# Side-chain swaps in a minibinder against a CBS domain-containing protein

The target is a CBS domain-containing protein from Actinomycetota, or possibly one domain of it.

Target sequence: MPLVSDVMTRSLLTISAEAKLGEAAQRMEERGVGAVVVLEGERVAAILTERDVLKAVAAGQDGSALITDWMTRHPDTIEPTDTTDHAAALMIHGGFRHLPVVEEGRVVGILSIRDLMRVALEDRAPRGV

Starting binder sequence: SRMMEYFIDRLFVLVDRVYEIFPAPTMSEMQRIWKLAVRFAMRGYRILEENARNEEDVQRLLNEFSRAADDFLPDLRRLKKEFKEERERQ

Co-folded model of the target and the binder:
């Protein structure tokens, strides 16, 4: 079973807490990622996901909305030495699709349930092995 | 690969159904849900990989996979029933 460190995205997207929803959405789209992290120093303060953007739009908001109204503060996190099965279990148990990866209080990556499925398929796909 | 990314995009239309069917699973139940989801996905990806020859085939097979999700729902419903029975025994 792979570790979180084997699967996580190390080049995570960060954004200021002062940002607006439109900037967050644009940066997610440009980077091809479904989440952005708000930091306080090196620590994770919050996460904003594409589903949060969807919820905001469904509630009648536009790109001028503040991300602070839609982001999740103090999100659950996981460590690089955790297993990917544990990460998947935590995501589905908690109803979320992304986990910041934290080592010694410092964010070192981000993991998505899509990443976990991709790895599961690549390891077991007939062409891949 | 590009085919893998197309497949994952289509598969995650179905992931919403998992969250809807199992809104608050235990960690143990979750491991069983994940294993079932991976098994279903591997079956679908193997069919796609073995049969797609061009971009049009990929899209056609992905549409067929999305329709075959109805075959996955009975497995999920069975699992939900098993969880309910197990919870009632505790």
């Amino acid at each position: 079973m792979p570790l979180v460190s084997d699967v996580m995205t190390r080049s995570l997207l960060t954004i200021s807490a002062e940002a607006k929803l439109g900037e967050a959405a644009q940066r997610m789209e440009e980077r091809g990622v479904g989440a952005v992290v708000v930091l306080e120093g090196e620590r994770v303060a919050a996460i904003l996901t594409e589903r949060d953007v969807l919820k905001a739009v469904a509630a009648g908001q536009d790109g001028s909305a503040l991300i602070t109204d839609w982001m999740t503060r103090h999100p659950d996190t996981i460590e690089p030495t955790d297993t990917t099965d544990h990460a998947a279990a935590l995501m589905i148990h908690g109803g979320f699709r992304h986990l910041p990866v934290v080592e010694e209080g410092r964010v070192v990556g981000i993991l998505s349930i899509r990443d976990l499925m991709r790895v599961a398929l690549e390891d077991r796909a007939p062409r891949g092995v | 690969s590009r085919m893998m990314e197309y497949f994952i995009d289509r598969l995650f239309v179905l992931v919403d159904r998992v969250y809807e069917i199992f809104p608050a699973p235990t960690m143990s139940e979750m491991q069983r849900i994940w294993k079932l989801a991976v098994r279903f996905a591997m079956r679908g990806y193997r069919i796609l990989e073995e049969n797609a020859r061009n971009e049009e085939d990929v899209q056609r097979l992905l549409n067929e996979f999305s329709r075959a999700a109805d075959d996955f729902l009975p497995d999920l419903r069975r699992l939900k029933k098993e969880f309910k029975e197990e919870r009632e025994r505790q």

All structures and binding effects here are computed predictions, and none has been measured in an experiment.

## Trial 1: F12N

With F12N in its first helix, would the binder hold the target more firmly?

Prediction: No, about as firmly as before. The binder's F12 rests against target I113 and R114, while the smaller, polar N12 only grazes target R97 and R114. Binder I8 gains contact with target M117, and binder E5 loses its salt bridge to target R114. The aromatic ring apparently adds little here. The starting design remains the reference, the best design so far, on which the next swap is made.

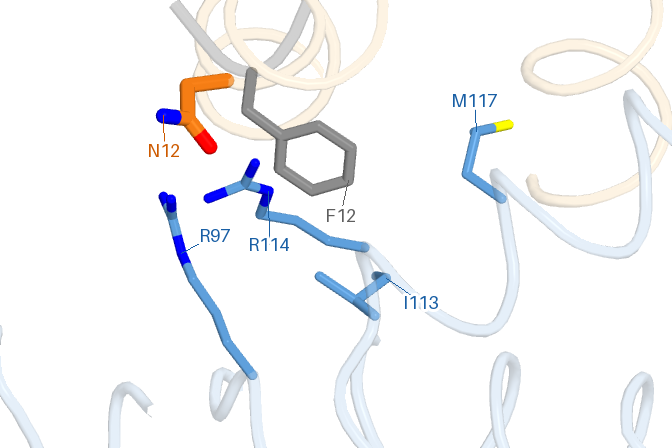
F12N, with the old side chain in gray, the new one in orange, and target R97, I113, R114 and M117 in blue. Only one of the repeated predictions is pictured each time, with dashes for its possible hydrogen bonds; the description keeps to bonds found in a majority of the models.

## Trial 2: Y45F

What is your verdict on Y45F, in the second helix: a help, a hindrance, or neither for binding?

Prediction: A hindrance. In the reference, binder Y45 lies against target A125. The swap removes only a hydroxyl group, yet the variant cannot be placed reliably on the target. The hydroxyl may matter, but there are no trustworthy new contacts to show why. Y45 stays.

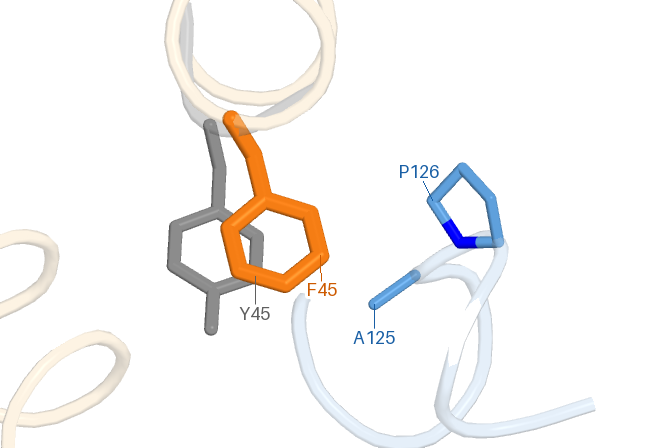
Y45F, overlaid on the reference pose, with target A125 and P126.

## Trial 3: E5G

Does E5G, early in the first helix, strengthen binding to the target?

Prediction: No, binding is expected to weaken. Binder E5 forms salt bridges with target R114 and R118, whereas the glycine variant has no dependable bound arrangement. Glycine removes the charge, but it also makes the backbone more flexible, so a less stable helix could be the cause. The reference keeps E5.

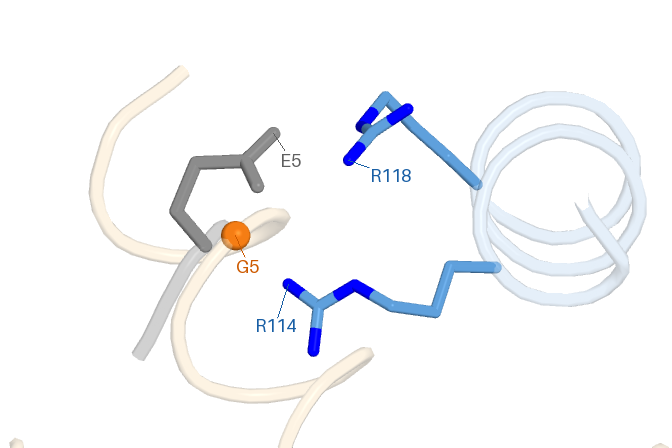
E5G, overlaid on the reference pose, with target R114 and R118.

## Trial 4: M42Q

If the second helix carried M42Q, would the binder grip the target more firmly?

Prediction: Yes, more firmly. Binder M42 leans on target L121 and R124. Q42 keeps the R124 contact and makes a hydrogen bond to the backbone of target A120, while binder Y45 comes to rest on L121. Glutamine has a reach similar to methionine's but ends in an amide, which plausibly suits the available backbone group in this setting. M42Q is carried forward into the reference.

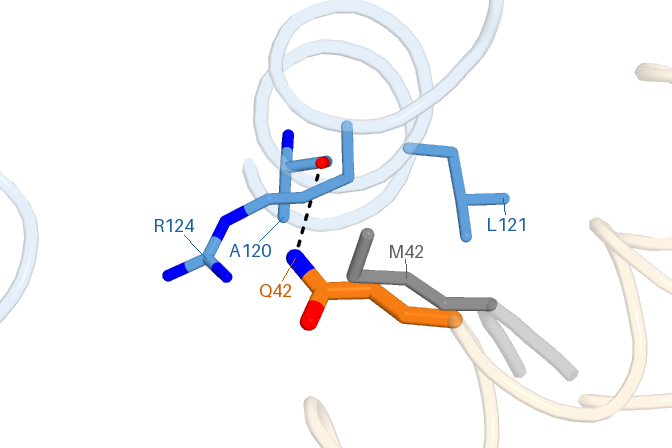
M42Q beside target A120, L121 and R124.

## Trial 5: K35R

How would you judge K35R, in the second helix: help, hindrance, or neither?

Prediction: Neither, really. Binder K35 hardly reaches target D85, while R35 lies against it and forms a salt bridge. The pairing looks attractive, but charged groups at a surface must give up some water to meet, and that cost may cancel the gain. The reference keeps K35.

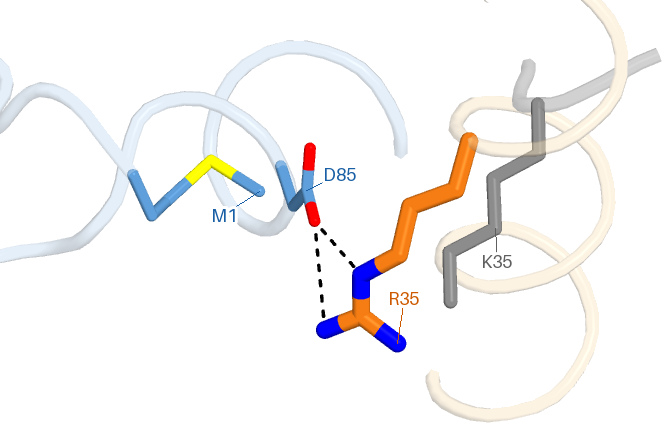
K35R with target M1 and D85.

## Trial 6: Y19F

Does Y19F, late in the first helix, make binding stronger?

Prediction: No, modelled binding stays about the same. Both Y19 and F19 of the binder set their ring against target I92. That nonpolar contact needs no hydroxyl, which probably explains why the swap is tolerated. The reference is unchanged.

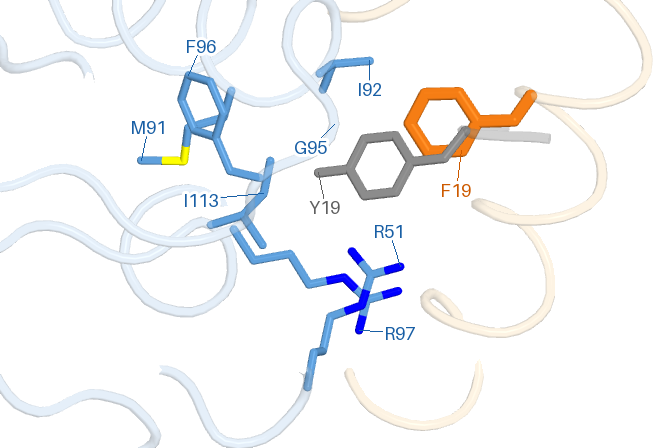
Y19F among target residues including M91, I92, G95, F96 and R97.

## Trial 7: Y45L

Would the binder hold on more firmly with Y45L in its second helix?

Prediction: No, less firmly. Binder L45 touches target L121, just as Y45 does in the reference. The losses appear in the first helix, where binder M4 parts from target E122 and binder I8 from target L121. Since phenylalanine also fares worse here, the whole tyrosine side chain may help seat the binder in a way that a purely nonpolar one does not. Y45 is retained.

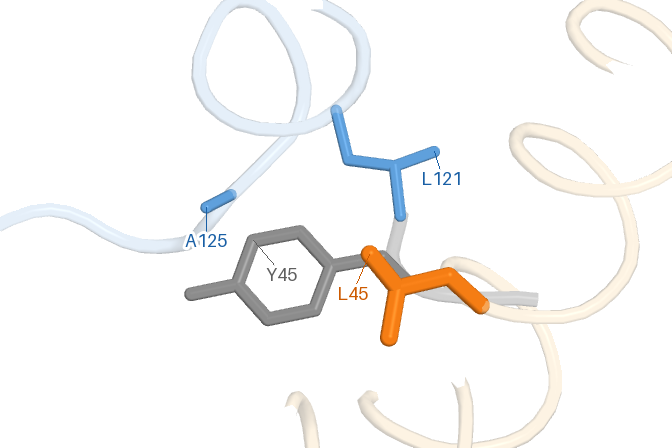
Y45L next to target L121 and A125.

## Trial 8: F12E

Is F12E, in the first helix, a help, a hindrance, or neither for binding?

Prediction: A help. In the reference, binder F12 simply lies along target R114. E12 keeps that contact and adds salt bridges to target R97 and R114, although it also sits near the like charge of target E50. Binder V15 now meets target R97 and I113, and binder D16 pairs with target R51, while binder M27 loses touch with target A89, L90 and H93.

Neutral asparagine brings no gain at this position, so the likely benefit is a negative charge placed between arginines. F12E joins M42Q in the reference.

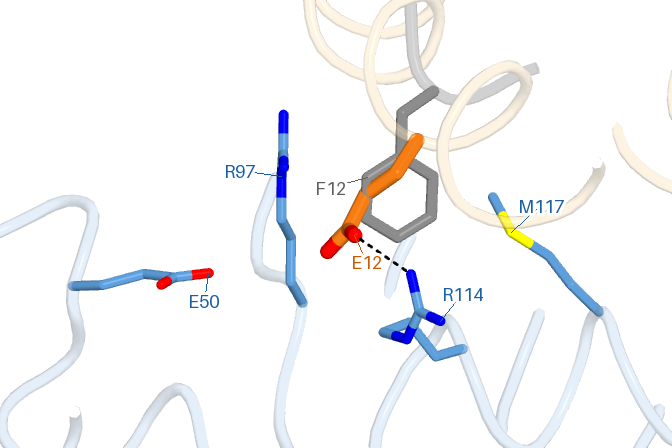
F12E with target E50, R97, R114 and M117.

## Trial 9: M30A

Does M30A, in the second helix, strengthen the binder's hold on the target?

Prediction: Yes, computed binding becomes far stronger. Despite its size, binder A30 touches the same target residues as M30, namely A89, I92 and H93. Meanwhile binder M27 recovers its contacts with target A89, L90 and H93. A reasonable inference is that methionine crowds this spot, and that a small, helix-friendly alanine lets the surfaces settle together. M30A becomes part of the reference.

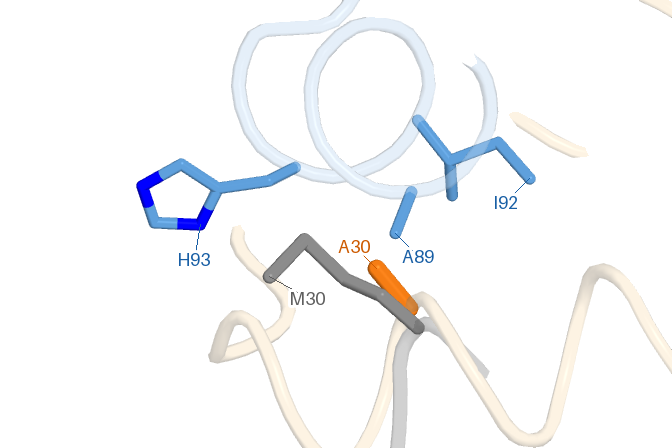
M30A facing target A89, I92 and H93.

## Trial 10: Y19F

Made on the present reference, would Y19F give the binder a firmer hold?

Prediction: No, about as firm as before. Binder Y19 now makes hydrogen bonds to the backbone of target M91 and F96, and its ring nestles against target I92, G95 and F96. F19 gives up the hydrogen bonds and keeps the ring contacts. The ring seems to do most of the work, perhaps because the hydroxyl bonds about as well to water as to the target. Y19 stays.

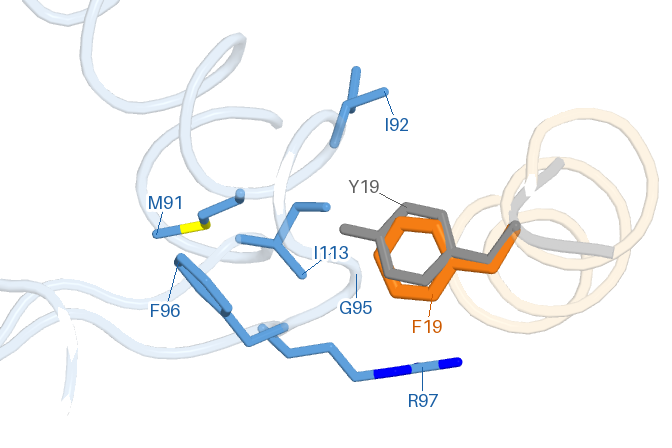
Y19F with target M91, I92, G95, F96, R97 and I113.

## Trial 11: E49R

What would you call E49R, late in the second helix: a help, a hindrance, or neither?

Prediction: Neither. The binder makes no lasting contact with the target through either E49 or R49. Even a reversal of charge seems to matter little when the side chain has no partner across the interface. The swap is not kept.

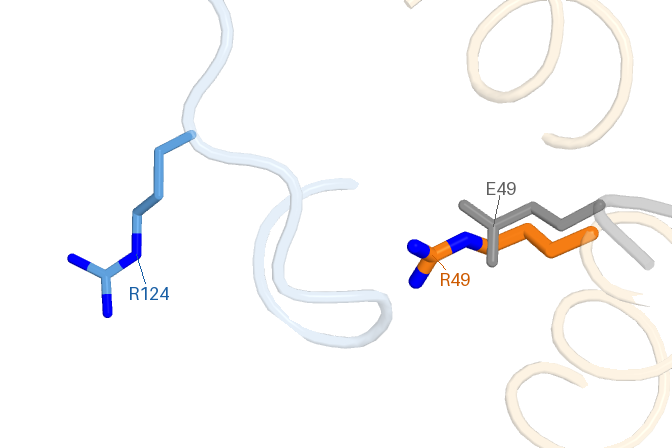
E49R with target R124.

## Trial 12: E5V

Does E5V, in the first helix, tighten binding?

Prediction: No, binding is expected to stay about the same. Binder E5 has salt bridges to target R114 and R118, and V5 merely brushes R114. Those bridges therefore look dispensable, at least in this reference. This supports the idea that glycine's trouble lies in the backbone, though the two swaps are made on different references. E5 remains.

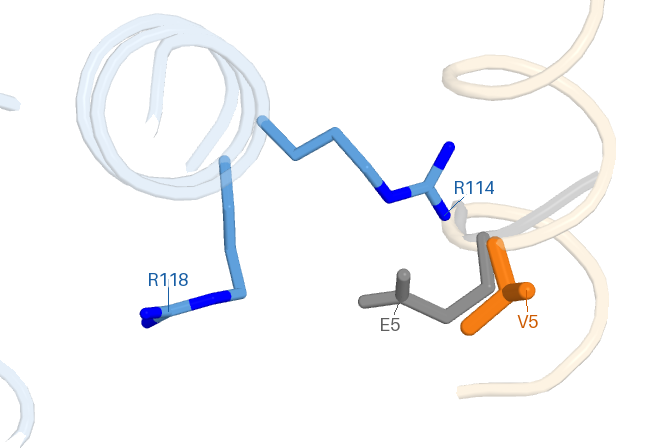
E5V beside target R114 and R118.

## Trial 13: I8Y

Suppose the first helix carried I8Y: would the binder hold the target more firmly?

Prediction: No, less firmly. Binder I8 fits among target R114, M117, R118 and L121. Y8 keeps these neighbours and adds a hydrogen bond to target E122. Elsewhere, binder E5 gains a backbone hydrogen bond with target R114, and binder Y19 and A41 reach target R97 and L121, respectively.

However, binder M4 comes away from target L121 and E122, and binder V15 from target R97. The bulky ring may shift the first helix, at a cost that the added contacts do not repay. The reference keeps I8.

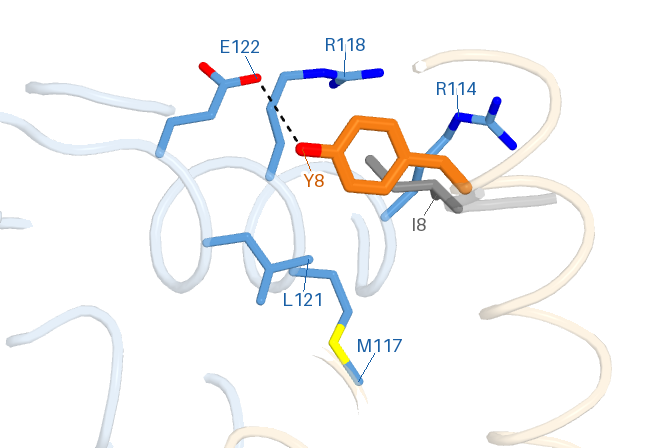
I8Y among target R114, M117, R118, L121 and E122.

## Trial 14: I8S

And your verdict on I8S, at the same position: help, hindrance, or neither?

Prediction: A hindrance. Of the target residues surrounding binder I8, the small, polar S8 keeps only a faint touch on R118. Binder E5 loses its salt bridges to target R114 and R118, and binder D9 its bridge to R114. New contacts from binder V18 to target I92, and from binder Y19 to target M91 and R97, evidently do not compensate. Together with I8Y, this suggests a site suited to a medium-sized nonpolar side chain. I8 stays.

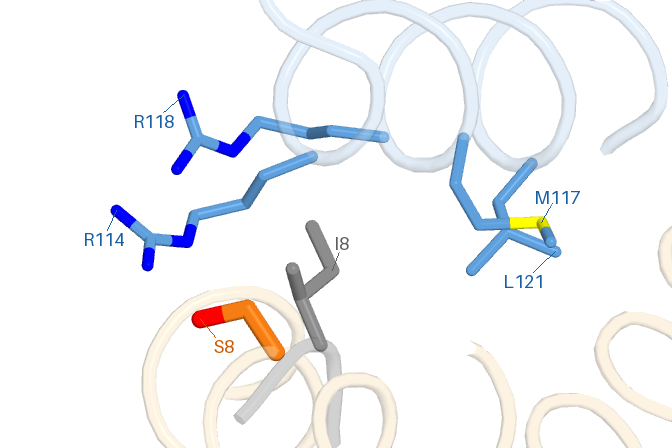
I8S with target R114, M117, R118 and L121.

## Trial 15: D75F

Does D75F, in the third helix, strengthen binding?

Prediction: No, computed binding is much the same. Neither D75 nor F75 of the binder steadily touches the target, although binder V15 picks up a contact with target M117. The position probably lies too far from the interface for a ring to be useful. The reference is unchanged.

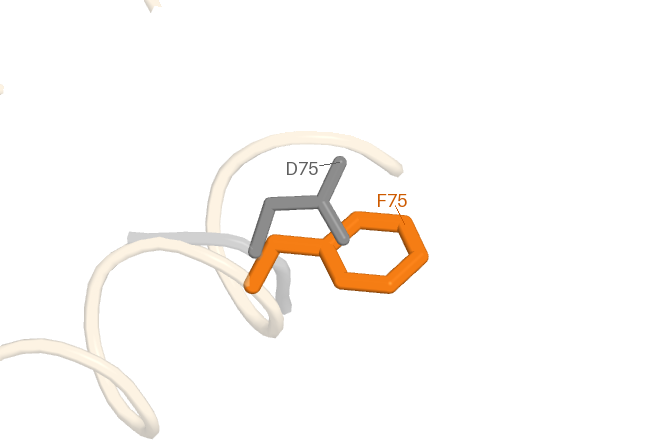
D75F, with no target residue near enough to be drawn.

## Trial 16: Q42M

Would Q42M, which returns methionine to this spot in the second helix, make the binder hold on more firmly?

Prediction: No, about as firmly as before. Binder Q42 makes a hydrogen bond to the backbone of target A120. M42 rests on target R124 instead, and binder I8 loses its contact with target L121. Glutamine's earlier advantage thus seems to depend on the rest of the interface, which has since acquired F12E and M30A. The reference keeps Q42.

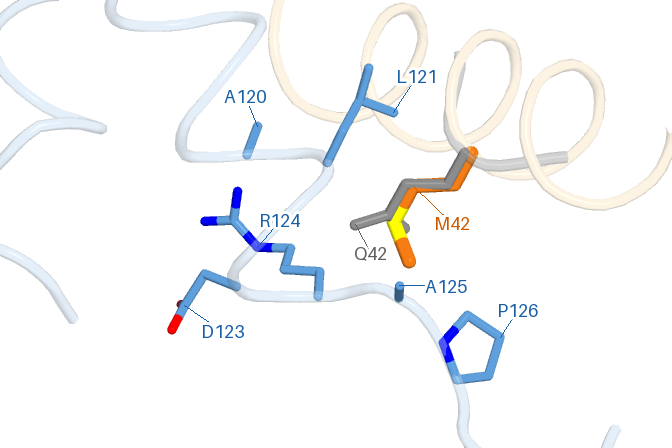
Q42M with target A120, L121, D123, R124, A125 and P126.

## The final design

The best design overall carries F12E, M30A and M42Q, and it is predicted to bind far better than the starting design.

Final binder sequence: SRMMEYFIDRLEVLVDRVYEIFPAPTMSEAQRIWKLAVRFAQRGYRILEENARNEEDVQRLLNEFSRAADDFLPDLRRLKKEFKEERERQ

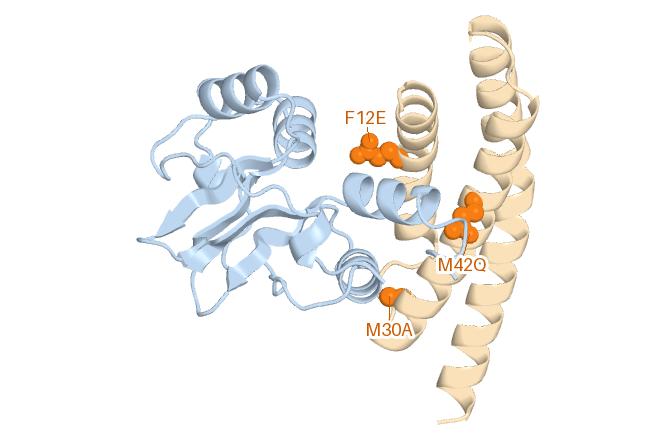
The whole final complex, with the target in pale blue, the binder in pale orange, and the side chains from F12E, M30A and M42Q as orange spheres.

## What this target wants from a binder

The predictions favor an acidic side chain at binder position 12, between target R97 and R114. Binder E5, D9 and D16 also pair with target arginines, but not every salt bridge pays: position 5 tolerates valine, and a bridge from position 35 adds nothing evident.

Against target A89, I92 and H93, they favor a small side chain at binder position 30, where alanine gives the largest predicted gain. Binder P25, M27, I33 and W34 also meet this part of the target, though none is varied here. Nearby, either tyrosine or phenylalanine serves at binder position 19.

Around target M117 to L121, the predictions favor a medium-sized nonpolar residue such as isoleucine at binder position 8, and tyrosine at 45. Glutamine at 42 reaches the target's backbone, although methionine does about as well once binder E12 and A30 are present.

The binder swaps to avoid, by these predictions, are glycine at 5, a bulky ring or a small polar residue at 8, a return to the long methionine at 30, and phenylalanine or leucine at 45. Those tried at 49 and 75, which have no steady partner on the target, offer no expected benefit.